# Shaping a minibinder against bacterial single-stranded DNA-binding protein

The target is bacterial single-stranded DNA-binding protein: MKNLNRFQFIGNLTKDTELRYTAKSTPIAIFDIAVNWSYKEQESGEVKEYTDFFRIKVWGKAAENAAKFLGKGSQVFVEGSMRNTQYESNGQKVYGIDYIAENIQYLNTKSPASSPAAAGNEN

The starting design is an 80-residue minibinder: MTEKEAKELKSKLESIMEKNGLTKKDYLVNYKVFSDGDAAVAVYDKNGNFISYDKDKAYYKNKEYTLEEFVEELIKLRDQ

This is the structural model for those sequences.
Amino acid sequence: MKNLNRFQFIGNLTKDTELRYTAKSTPIAIFDIAVNWSYKEQESGEVKEYTDFFRIKVWGKAAENAAKFLGKGSQVFVEGSMRNTQYESNGQKVYGIDYIAENIQYLNTKSPASSPAAAGNEN
Amino acid sequence: MTEKEAKELKSKLESIMEKNGLTKKDYLVNYKVFSDGDAAVAVYDKNGNFISYDKDKAYYKNKEYTLEEFVEELIKLRDQ
């Protein structure tokens, strides 16, 4: 039996996508998205707004594509799964959550400043 | 960016808004510091529209504005 582990966000990139490669030359891209939401307080009638920020990781060819096309201000729909993380820093364990993208839909794109497509790469 | 850079950007934007008569009812600037110390900043108009801020330009509702032009757009929105 398979359990469920899914996230779905629509949000805007707060900076250009960062592309890295592992020691084994596997591409990984990291981008942060801001997800704004609001609610109306019952008693005051005042609209309150919150912004949540999520760091998204994506592997492989999708990482290279994200780095090419997703610059600051781009809007995406992203879905995937979460992974618990743990690493040591100065003998202490640091715990976190990775948001791993499995599907990215580019809703409104703005090219990164360092994109080869934006730079007119012909070779 | 660093946390210091994010705080400075937030303060700079707030100062510019205040100098032009805008208050926190007219915009939202938030930032987050991730566990690795990297930071992110998000800017919104009063209706929740995202503003991409890059150097001295803003990308807002699929148009590019100078900072002065962008502030004027927020003033227009406030006065509607």
């Amino acid at each position: 039996m398979k359990n469920l582990n899914r996230f779905q966000f629509i949000g805007n990139l707060t900076k250009d996508t960062e592309l890295r490669y592992t020691a084994k030359s596997t591409p990984i891209a990291i981008f942060d998205i801001a997800v704004n939401w609001s609610y109306k307080e019952q008693e005051s009638g005042e609209v309150k707004e919150y912004t949540d920020f999520f760091r998204i990781k994506v592997w492989g060819k999708a990482a290279e594509n994200a780095a090419k096309f997703l610059g600051k201000g781009s809007q995406v729909f992203v879905e995937g799964s979460m992974r618990n993380t743990q690493y040591e820093s100065n003998g202490q364990k640091v715990y976190g959550i990775d948001y791993i993208a499995e599907n990215i839909q580019y809703l409104n794109t703005k090219s990164p400043a360092s994109s080869p497509a934006a730079a007119g790469n012909e070779n | 960016m660093t946390e210091k850079e994010a705080k400075e950007l937030k303060s700079k934007l707030e100062s510019i808004m205040e100098k032009n008569g805008l208050t926190k009812k007219d915009y939202l600037v938030n930032y987050k510091v991730f566990s690795d110390g990297d930071a992110a900043v998000a800017v919104y108009d009063k209706n929740g529209n995202f503003i991409s801020y890059d150097k001295d330009k803003a990308y807002y509702k699929n148009k590019e504005y100078t900072l002065e032009e962008f502030v004027e757009e927020l003033i227009k929105l406030r006065d509607q």

All structures and outcomes here come from computed predictions, and none has been measured.

## The strands facing the target

Does K32L/Y44S/D54F bring about stronger binding than the starting design has? No, predicted binding weakens sharply, and the variant cannot be placed reliably on the target. Beforehand, binder Lys32 lies against target Phe53 and hydrogen-bonds to its backbone, binder Tyr44 rests on target Asn36 and Thr51, and binder Asp54 grazes target Lys72. Leucine cannot make that hydrogen bond and serine covers much less surface than tyrosine, but any of the three mutations could be responsible. The starting sequence remains the working design.

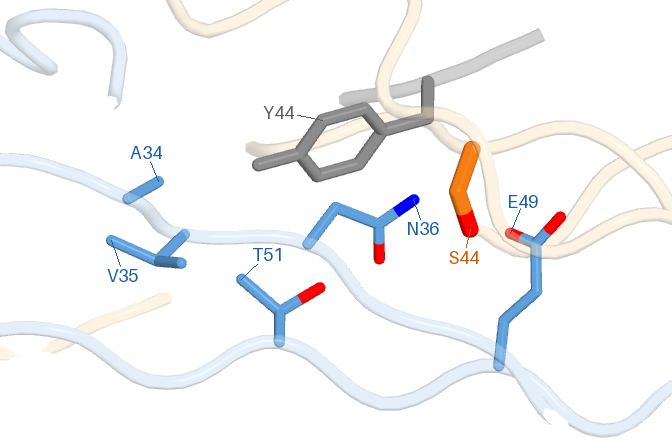
Y44S, laid onto the earlier pose near target Asn36 and Thr51, with the old side chain gray, the new one orange and target residues blue. In every panel, a dashed line is a polar contact in that particular model; the text goes by what most predictions agree on, which may be fewer bonds.

Is the D54L variant a poorer binder than the working design? Yes, it is predicted to be far poorer, with no dependable bound arrangement. Binder Asp54, on the third strand, only brushes target Lys72, so the contacts do not explain a loss this large. An acidic or polar side chain may matter near that lysine.

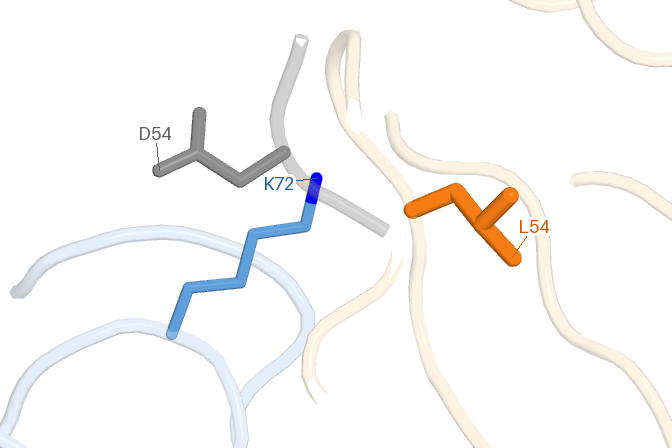
D54L, laid onto the earlier pose beside target Lys72.

Does F34V/Y44L outperform the working design? No, it is expected to underperform by a wide margin, and its position on the target becomes uncertain. Binder Phe34, on the first strand, covers target Asp32 and Arg55, while Tyr44, on the second, covers target Asn36 and Thr51. Smaller, branched side chains may be poor substitutes for these flat rings, though the two effects cannot be separated.

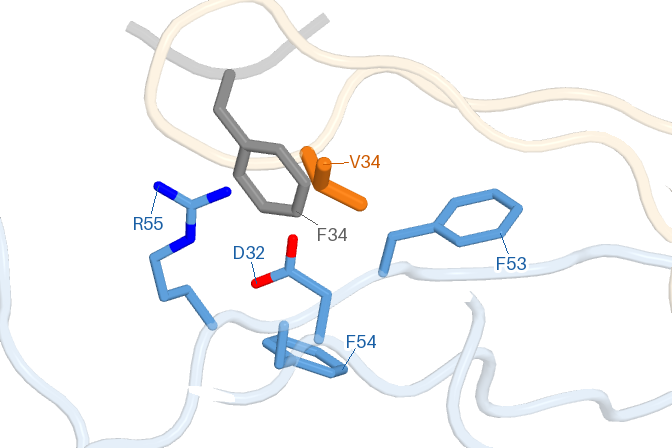
F34V with target Asp32, Phe53, Phe54 and Arg55.

Is D38N/D45E/F50D predicted to bind more strongly? No, it appears to bind much more weakly, and no convincing complex emerges. D38N removes the charge behind salt bridges to target Lys15 and Arg55. F50D puts an acid where a ring in a binder loop lies on target Asn12 and Gly73. Either could be costly, whereas binder Asp45 has no steady contact to lose.

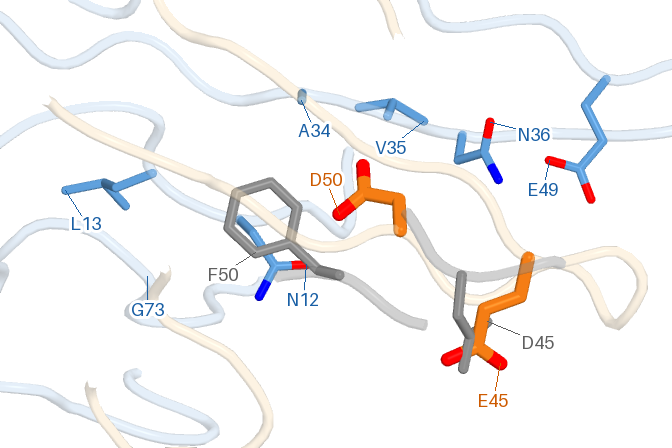
F50D and D45E, laid onto the earlier pose near target Asn12, Asn36 and Gly73.

Does K32Y/Y44V/G48Y render the binder less effective? Yes, far less effective in the prediction, which finds no reliable way to seat it. The binder gives up the lysine that bonds to target Phe53 and the ring over target Asn36 and Thr51. It also gains bulk at loop residue Gly48, which had just reached target Asn36. Lost contacts and crowding are both plausible causes.

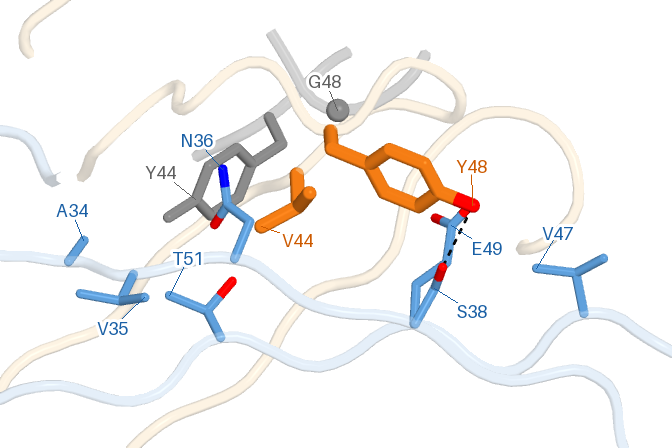
Y44V and G48Y with target Asn36, Glu49 and Thr51.

Does F34H bring about stronger binding? No, computed binding weakens. Binder His34 lies against target Asp32 and Arg55 just as the phenylalanine does, so the contacts alone give no reason. A smaller, more polar ring probably gains less from being buried there.

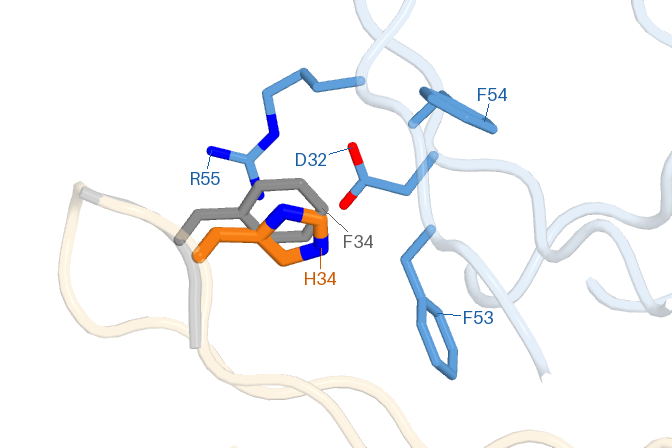
F34H with target Asp32, Phe53, Phe54 and Arg55.

Is K32M/G48N/S52W a poorer binder than the working design? Yes, it is modelled as poorer, despite some added contact. Binder Asn48 hydrogen-bonds to target Asn36, and binder Trp52 leans on target Lys72, which the serine only skims. Binder Met32 stays against target Phe53 but loses the bond to its backbone. That loss may outweigh the gains, although this round isolates none of them.

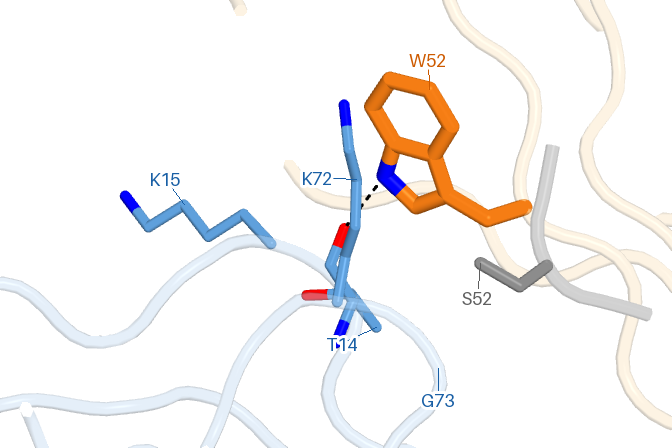
S52W with target Thr14, Lys15, Lys72 and Gly73.

Does F34D/F50R outperform the working design? No, its predicted binding falls far short, with no trustworthy placement. Charged side chains replace two binder rings, one on target Asp32 and Arg55 and the other on target Asn12 and Gly73. An aspartate might seem a natural partner for target Arg55, but it would also sit near the negative charge of target Asp32, and it offers little surface for packing.

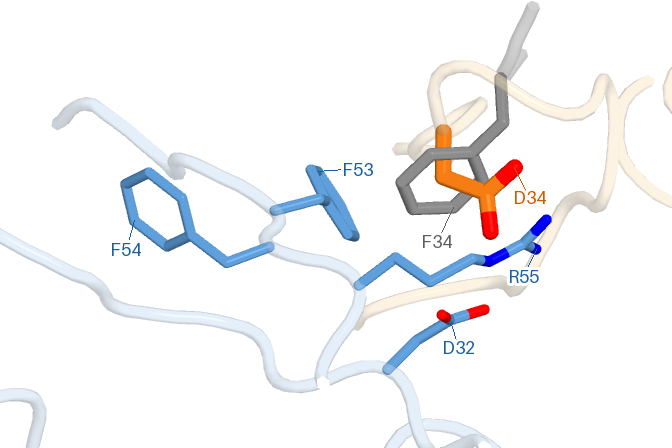
F34D, laid onto the earlier pose near target Asp32 and Arg55.

Is F34W predicted to bind more strongly? Yes, it appears to bind more strongly. Binder Trp34 keeps the contacts with target Asp32 and Arg55 and extends to target Phe53 and Phe54. Its larger ring system seems to cover this patch more fully, which fits the decline with the smaller histidine. The gain comes even though binder Lys32 loses its hydrogen bond to the backbone of target Phe53. F34W joins the working design.

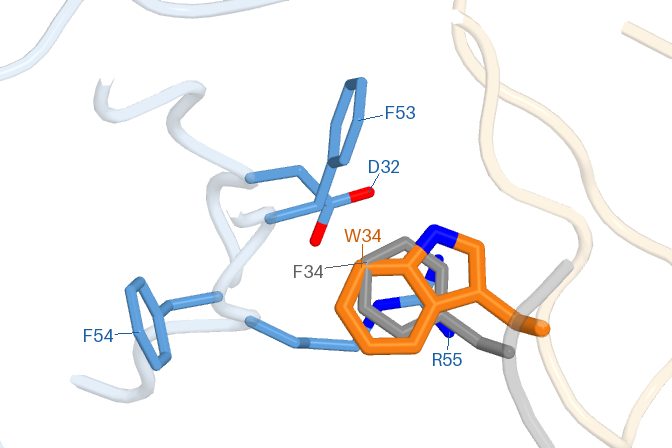
F34W with target Asp32, Phe53, Phe54 and Arg55.

## Target Phe53 and the binder's loops

Does K32G render the binder less effective? Yes, it is predicted to be less effective than the working design, which now carries Trp34. Even without its hydrogen bond, binder Lys32 lies along target Phe53. Glycine hardly reaches that ring, and binder Asn30 loses contact with it too. This suggests that the lysine's long carbon chain is useful packing material, though glycine may also loosen the strand.

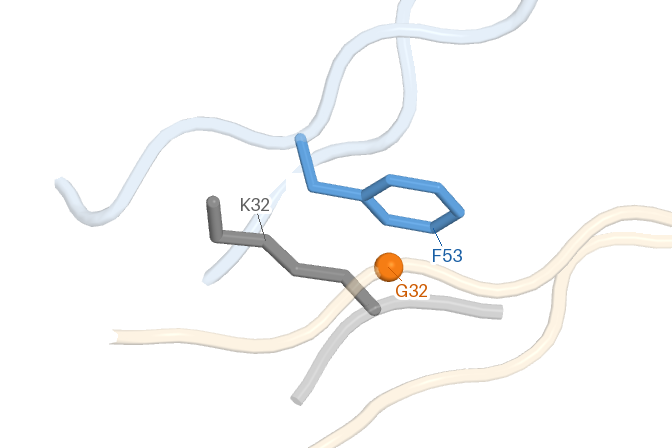
K32G beside target Phe53.

Does K32Q/F50I bring about stronger binding? No, modelled binding weakens greatly, and the bound geometry is left in doubt. Glutamine offers a shorter nonpolar stretch to target Phe53, and isoleucine has no flat face to set against target Asn12 and Gly73. How much each mutation costs is unknown.

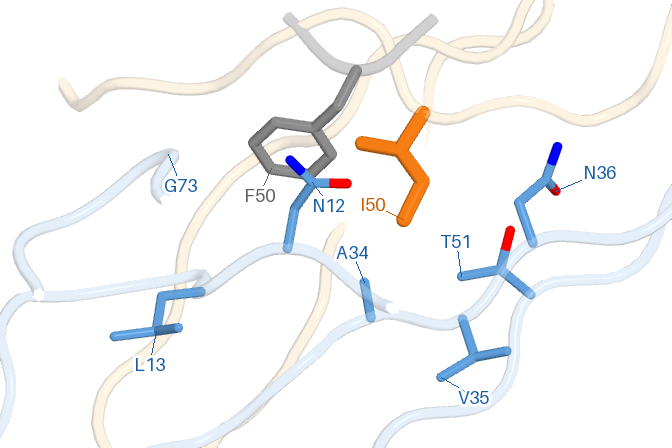
F50I, laid onto the earlier pose near target Asn12 and Gly73.

Is D36L/F50M/D54E a poorer binder than the working design? Yes, it is expected to be much poorer, and it finds no settled position. Binder loop residue Asp36 forms a salt bridge with target Arg55 that leucine cannot make, and flexible methionine replaces the ring on target Asn12 and Gly73. D54E keeps the negative charge near target Lys72, so it looks the mildest of the three.

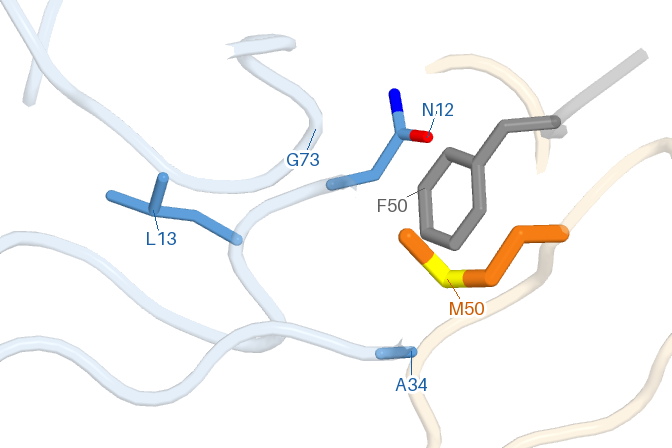
F50M with target Asn12, Leu13, Ala34 and Gly73.

## Around target Lys110, Asn36 and Asn12

Does Y59R outperform the working design? No, it underperforms in the prediction. Binder Tyr59, on the fourth strand, rests against target Lys110, whereas arginine makes only glancing contact. Repulsion between the two positive charges is a likely reason. A new hydrogen bond from binder Asn62 to the same lysine does not make up the difference.

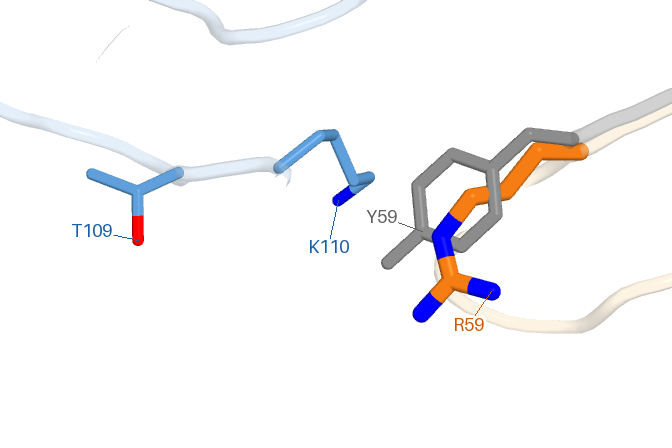
Y59R with target Thr109 and Lys110.

Is Y44M predicted to bind more strongly? No, it appears to bind more weakly. Binder Met44 keeps target Asn36 and picks up target Ala34, but leaves target Thr51. Binder Asn30 also loses both its hydrogen bond and its packing with that threonine. A rigid ring at position 44 may therefore help hold a neighbouring contact in place.

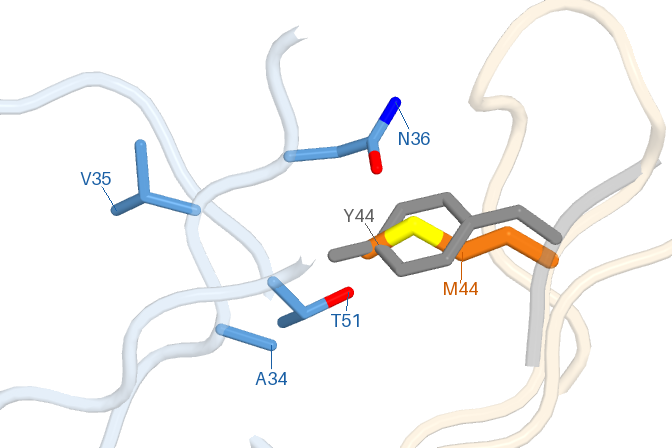
Y44M with target Ala34, Asn36 and Thr51.

Does F50S render the binder less effective? Yes, it is computed to be less effective. Binder Ser50 still meets target Asn12 but no longer reaches target Gly73. This round isolates the position and suggests that the phenyl ring earns its place by spanning both residues. That agrees with the earlier combinations containing aspartate, arginine, isoleucine or methionine here.

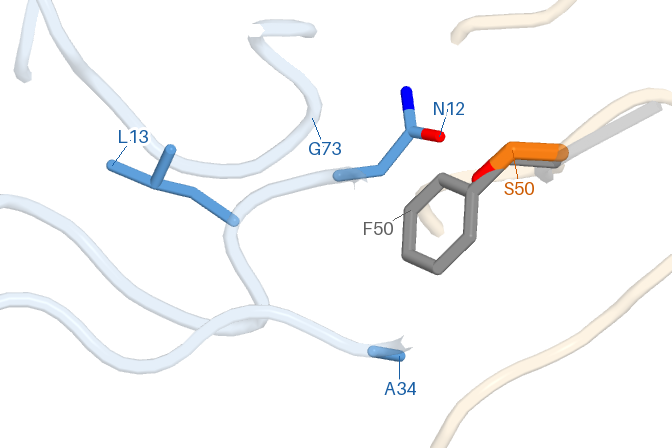
F50S with target Asn12, Leu13, Ala34 and Gly73.

## The first strand and the rest of the sheet

Does V33P bring about stronger binding? No, predicted binding weakens severely. Neither valine nor proline at binder position 33 makes steady contact with the target, so the cause is probably indirect. Proline lacks a backbone amide hydrogen and fits poorly within a strand, and here it could distort the segment carrying binder Lys32 and Trp34.

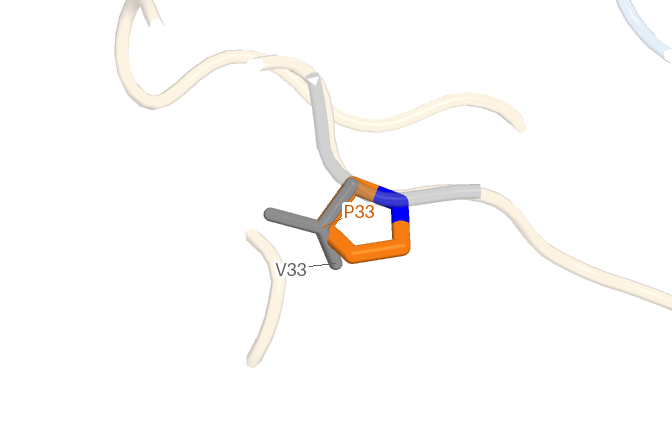
V33P, with no target residue close enough to be drawn.

Is Y31R/D38G/Y59W a poorer binder than the working design? Yes, the prediction makes it poorer. Binder position 31 only grazes target Phe53 with either side chain, and binder Trp59 rests on target Lys110 as the tyrosine does. The clearest change is at binder Gly38, which gives up the salt bridges to target Lys15 and Arg55. These may be worth more than relief from the like charge of target Asp32, though D38G is not tested alone.

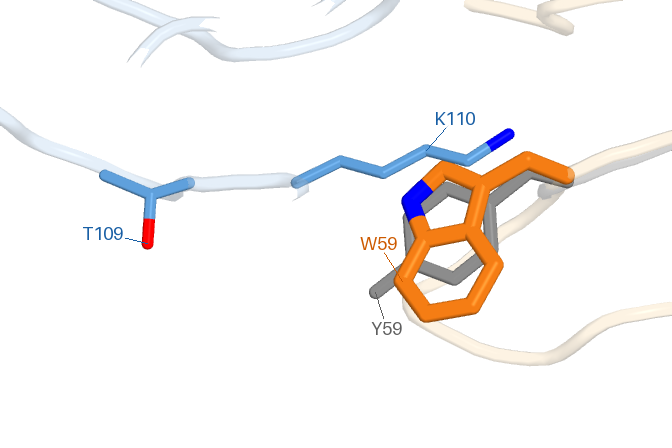
Y59W with target Thr109 and Lys110.

Does Y31V/Y44F/Y59D outperform the working design? Yes, it is predicted to bind better. Binder Asp59 stays against target Lys110 and adds a salt bridge, a pairing of opposite charges that arginine could not offer. Binder Phe44 keeps a ring on target Asn36 and Thr51 and also reaches target Ala34, while binder Val31 still only skims target Phe53.

Elsewhere, binder Leu28 gains contact with target Tyr50, binder Asn62 hydrogen-bonds to target Lys110, and binder Ala40 parts from target Phe53. No single mutation can be credited, and all three enter the working design.

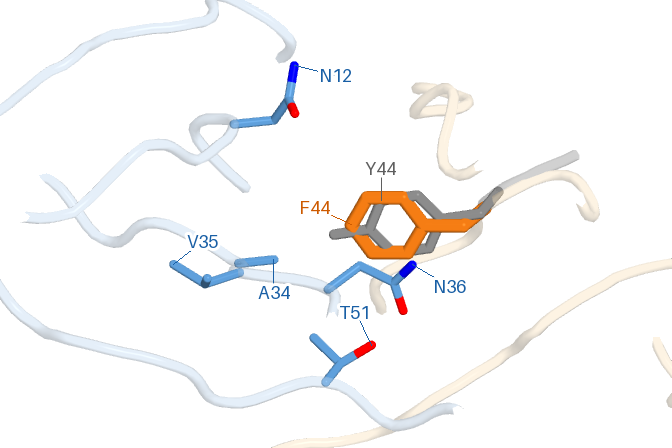
Y44F with target Ala34, Asn36 and Thr51.

Is N30D/D54E predicted to bind more strongly? Yes, it appears to be the stronger binder. Binder Asp30 retains the asparagine's hydrogen bond to target Thr51 and its packing against target Thr51 and Phe53, and adds a bond to the threonine's backbone. A carboxylate suits this role because both oxygens accept hydrogen bonds. Binder Glu54, like the aspartate, only brushes target Lys72. The new bond is a plausible source of the gain, but the mutations are not separated, and both are kept.

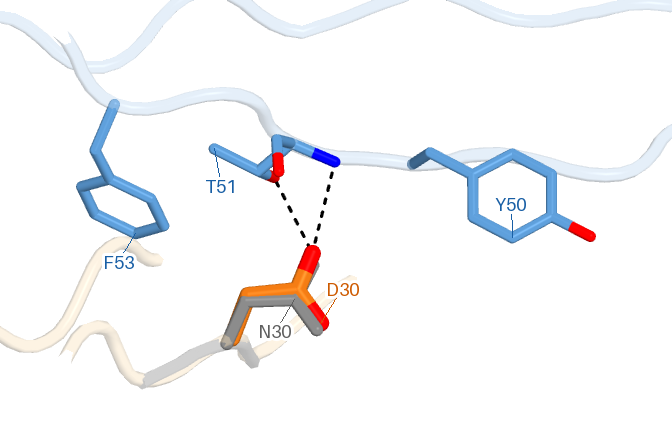
N30D with target Tyr50, Thr51 and Phe53.

## The interface as a whole

The best design carries N30D/Y31V/F34W/Y44F/D54E/Y59D. It is predicted to bind far better than the starting design, and its interface is modelled with confidence.

Its sequence is: MTEKEAKELKSKLESIMEKNGLTKKDYLVDVKVWSDGDAAVAVFDKNGNFISYEKDKADYKNKEYTLEEFVEELIKLRDQ

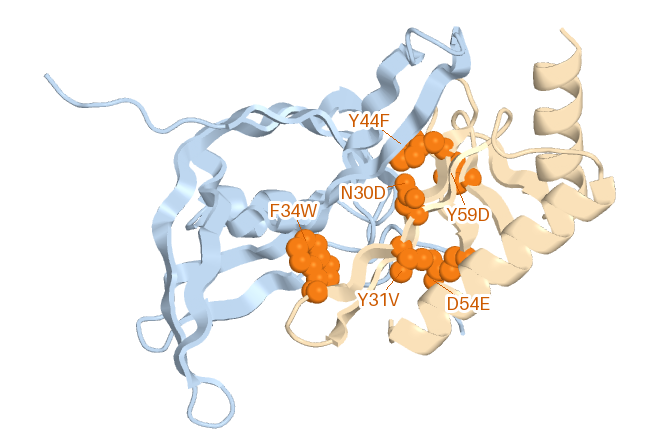
The whole final complex, with the target pale blue, the binder pale orange and the side chains that differ from the start as orange spheres.

What does this target want from a binder? The predictions favor aromatic side chains at three binder positions: tryptophan at 34 over target Asp32, Phe53, Phe54 and Arg55, phenylalanine or tyrosine at 44 beside target Asn36, and phenylalanine at 50 across target Asn12 and Gly73. They also favor a long side chain, here Lys32, against target Phe53, which binder Ala42 touches as well.

Around these rings, the favored design meets the target's positive charges with acids. Binder Asp36 pairs with target Arg55, binder Asp38 with target Lys15 and Arg55, and binder Asp59 with target Lys110. Position 54 stays acidic despite its slight contact. Hydrogen bonds link binder Asp30 to target Thr51, binder Asn62 to target Asn108 and Lys110, and the backbone of binder Tyr53 to target Lys72.

On the binder, the predictions disfavor smaller or nonaromatic replacements for the three rings, glycine at 32, proline at 33, leucine at 54 and arginine at 59. Removing the acids at 36 or 38 also looks unfavorable, although that evidence comes only from combined mutations.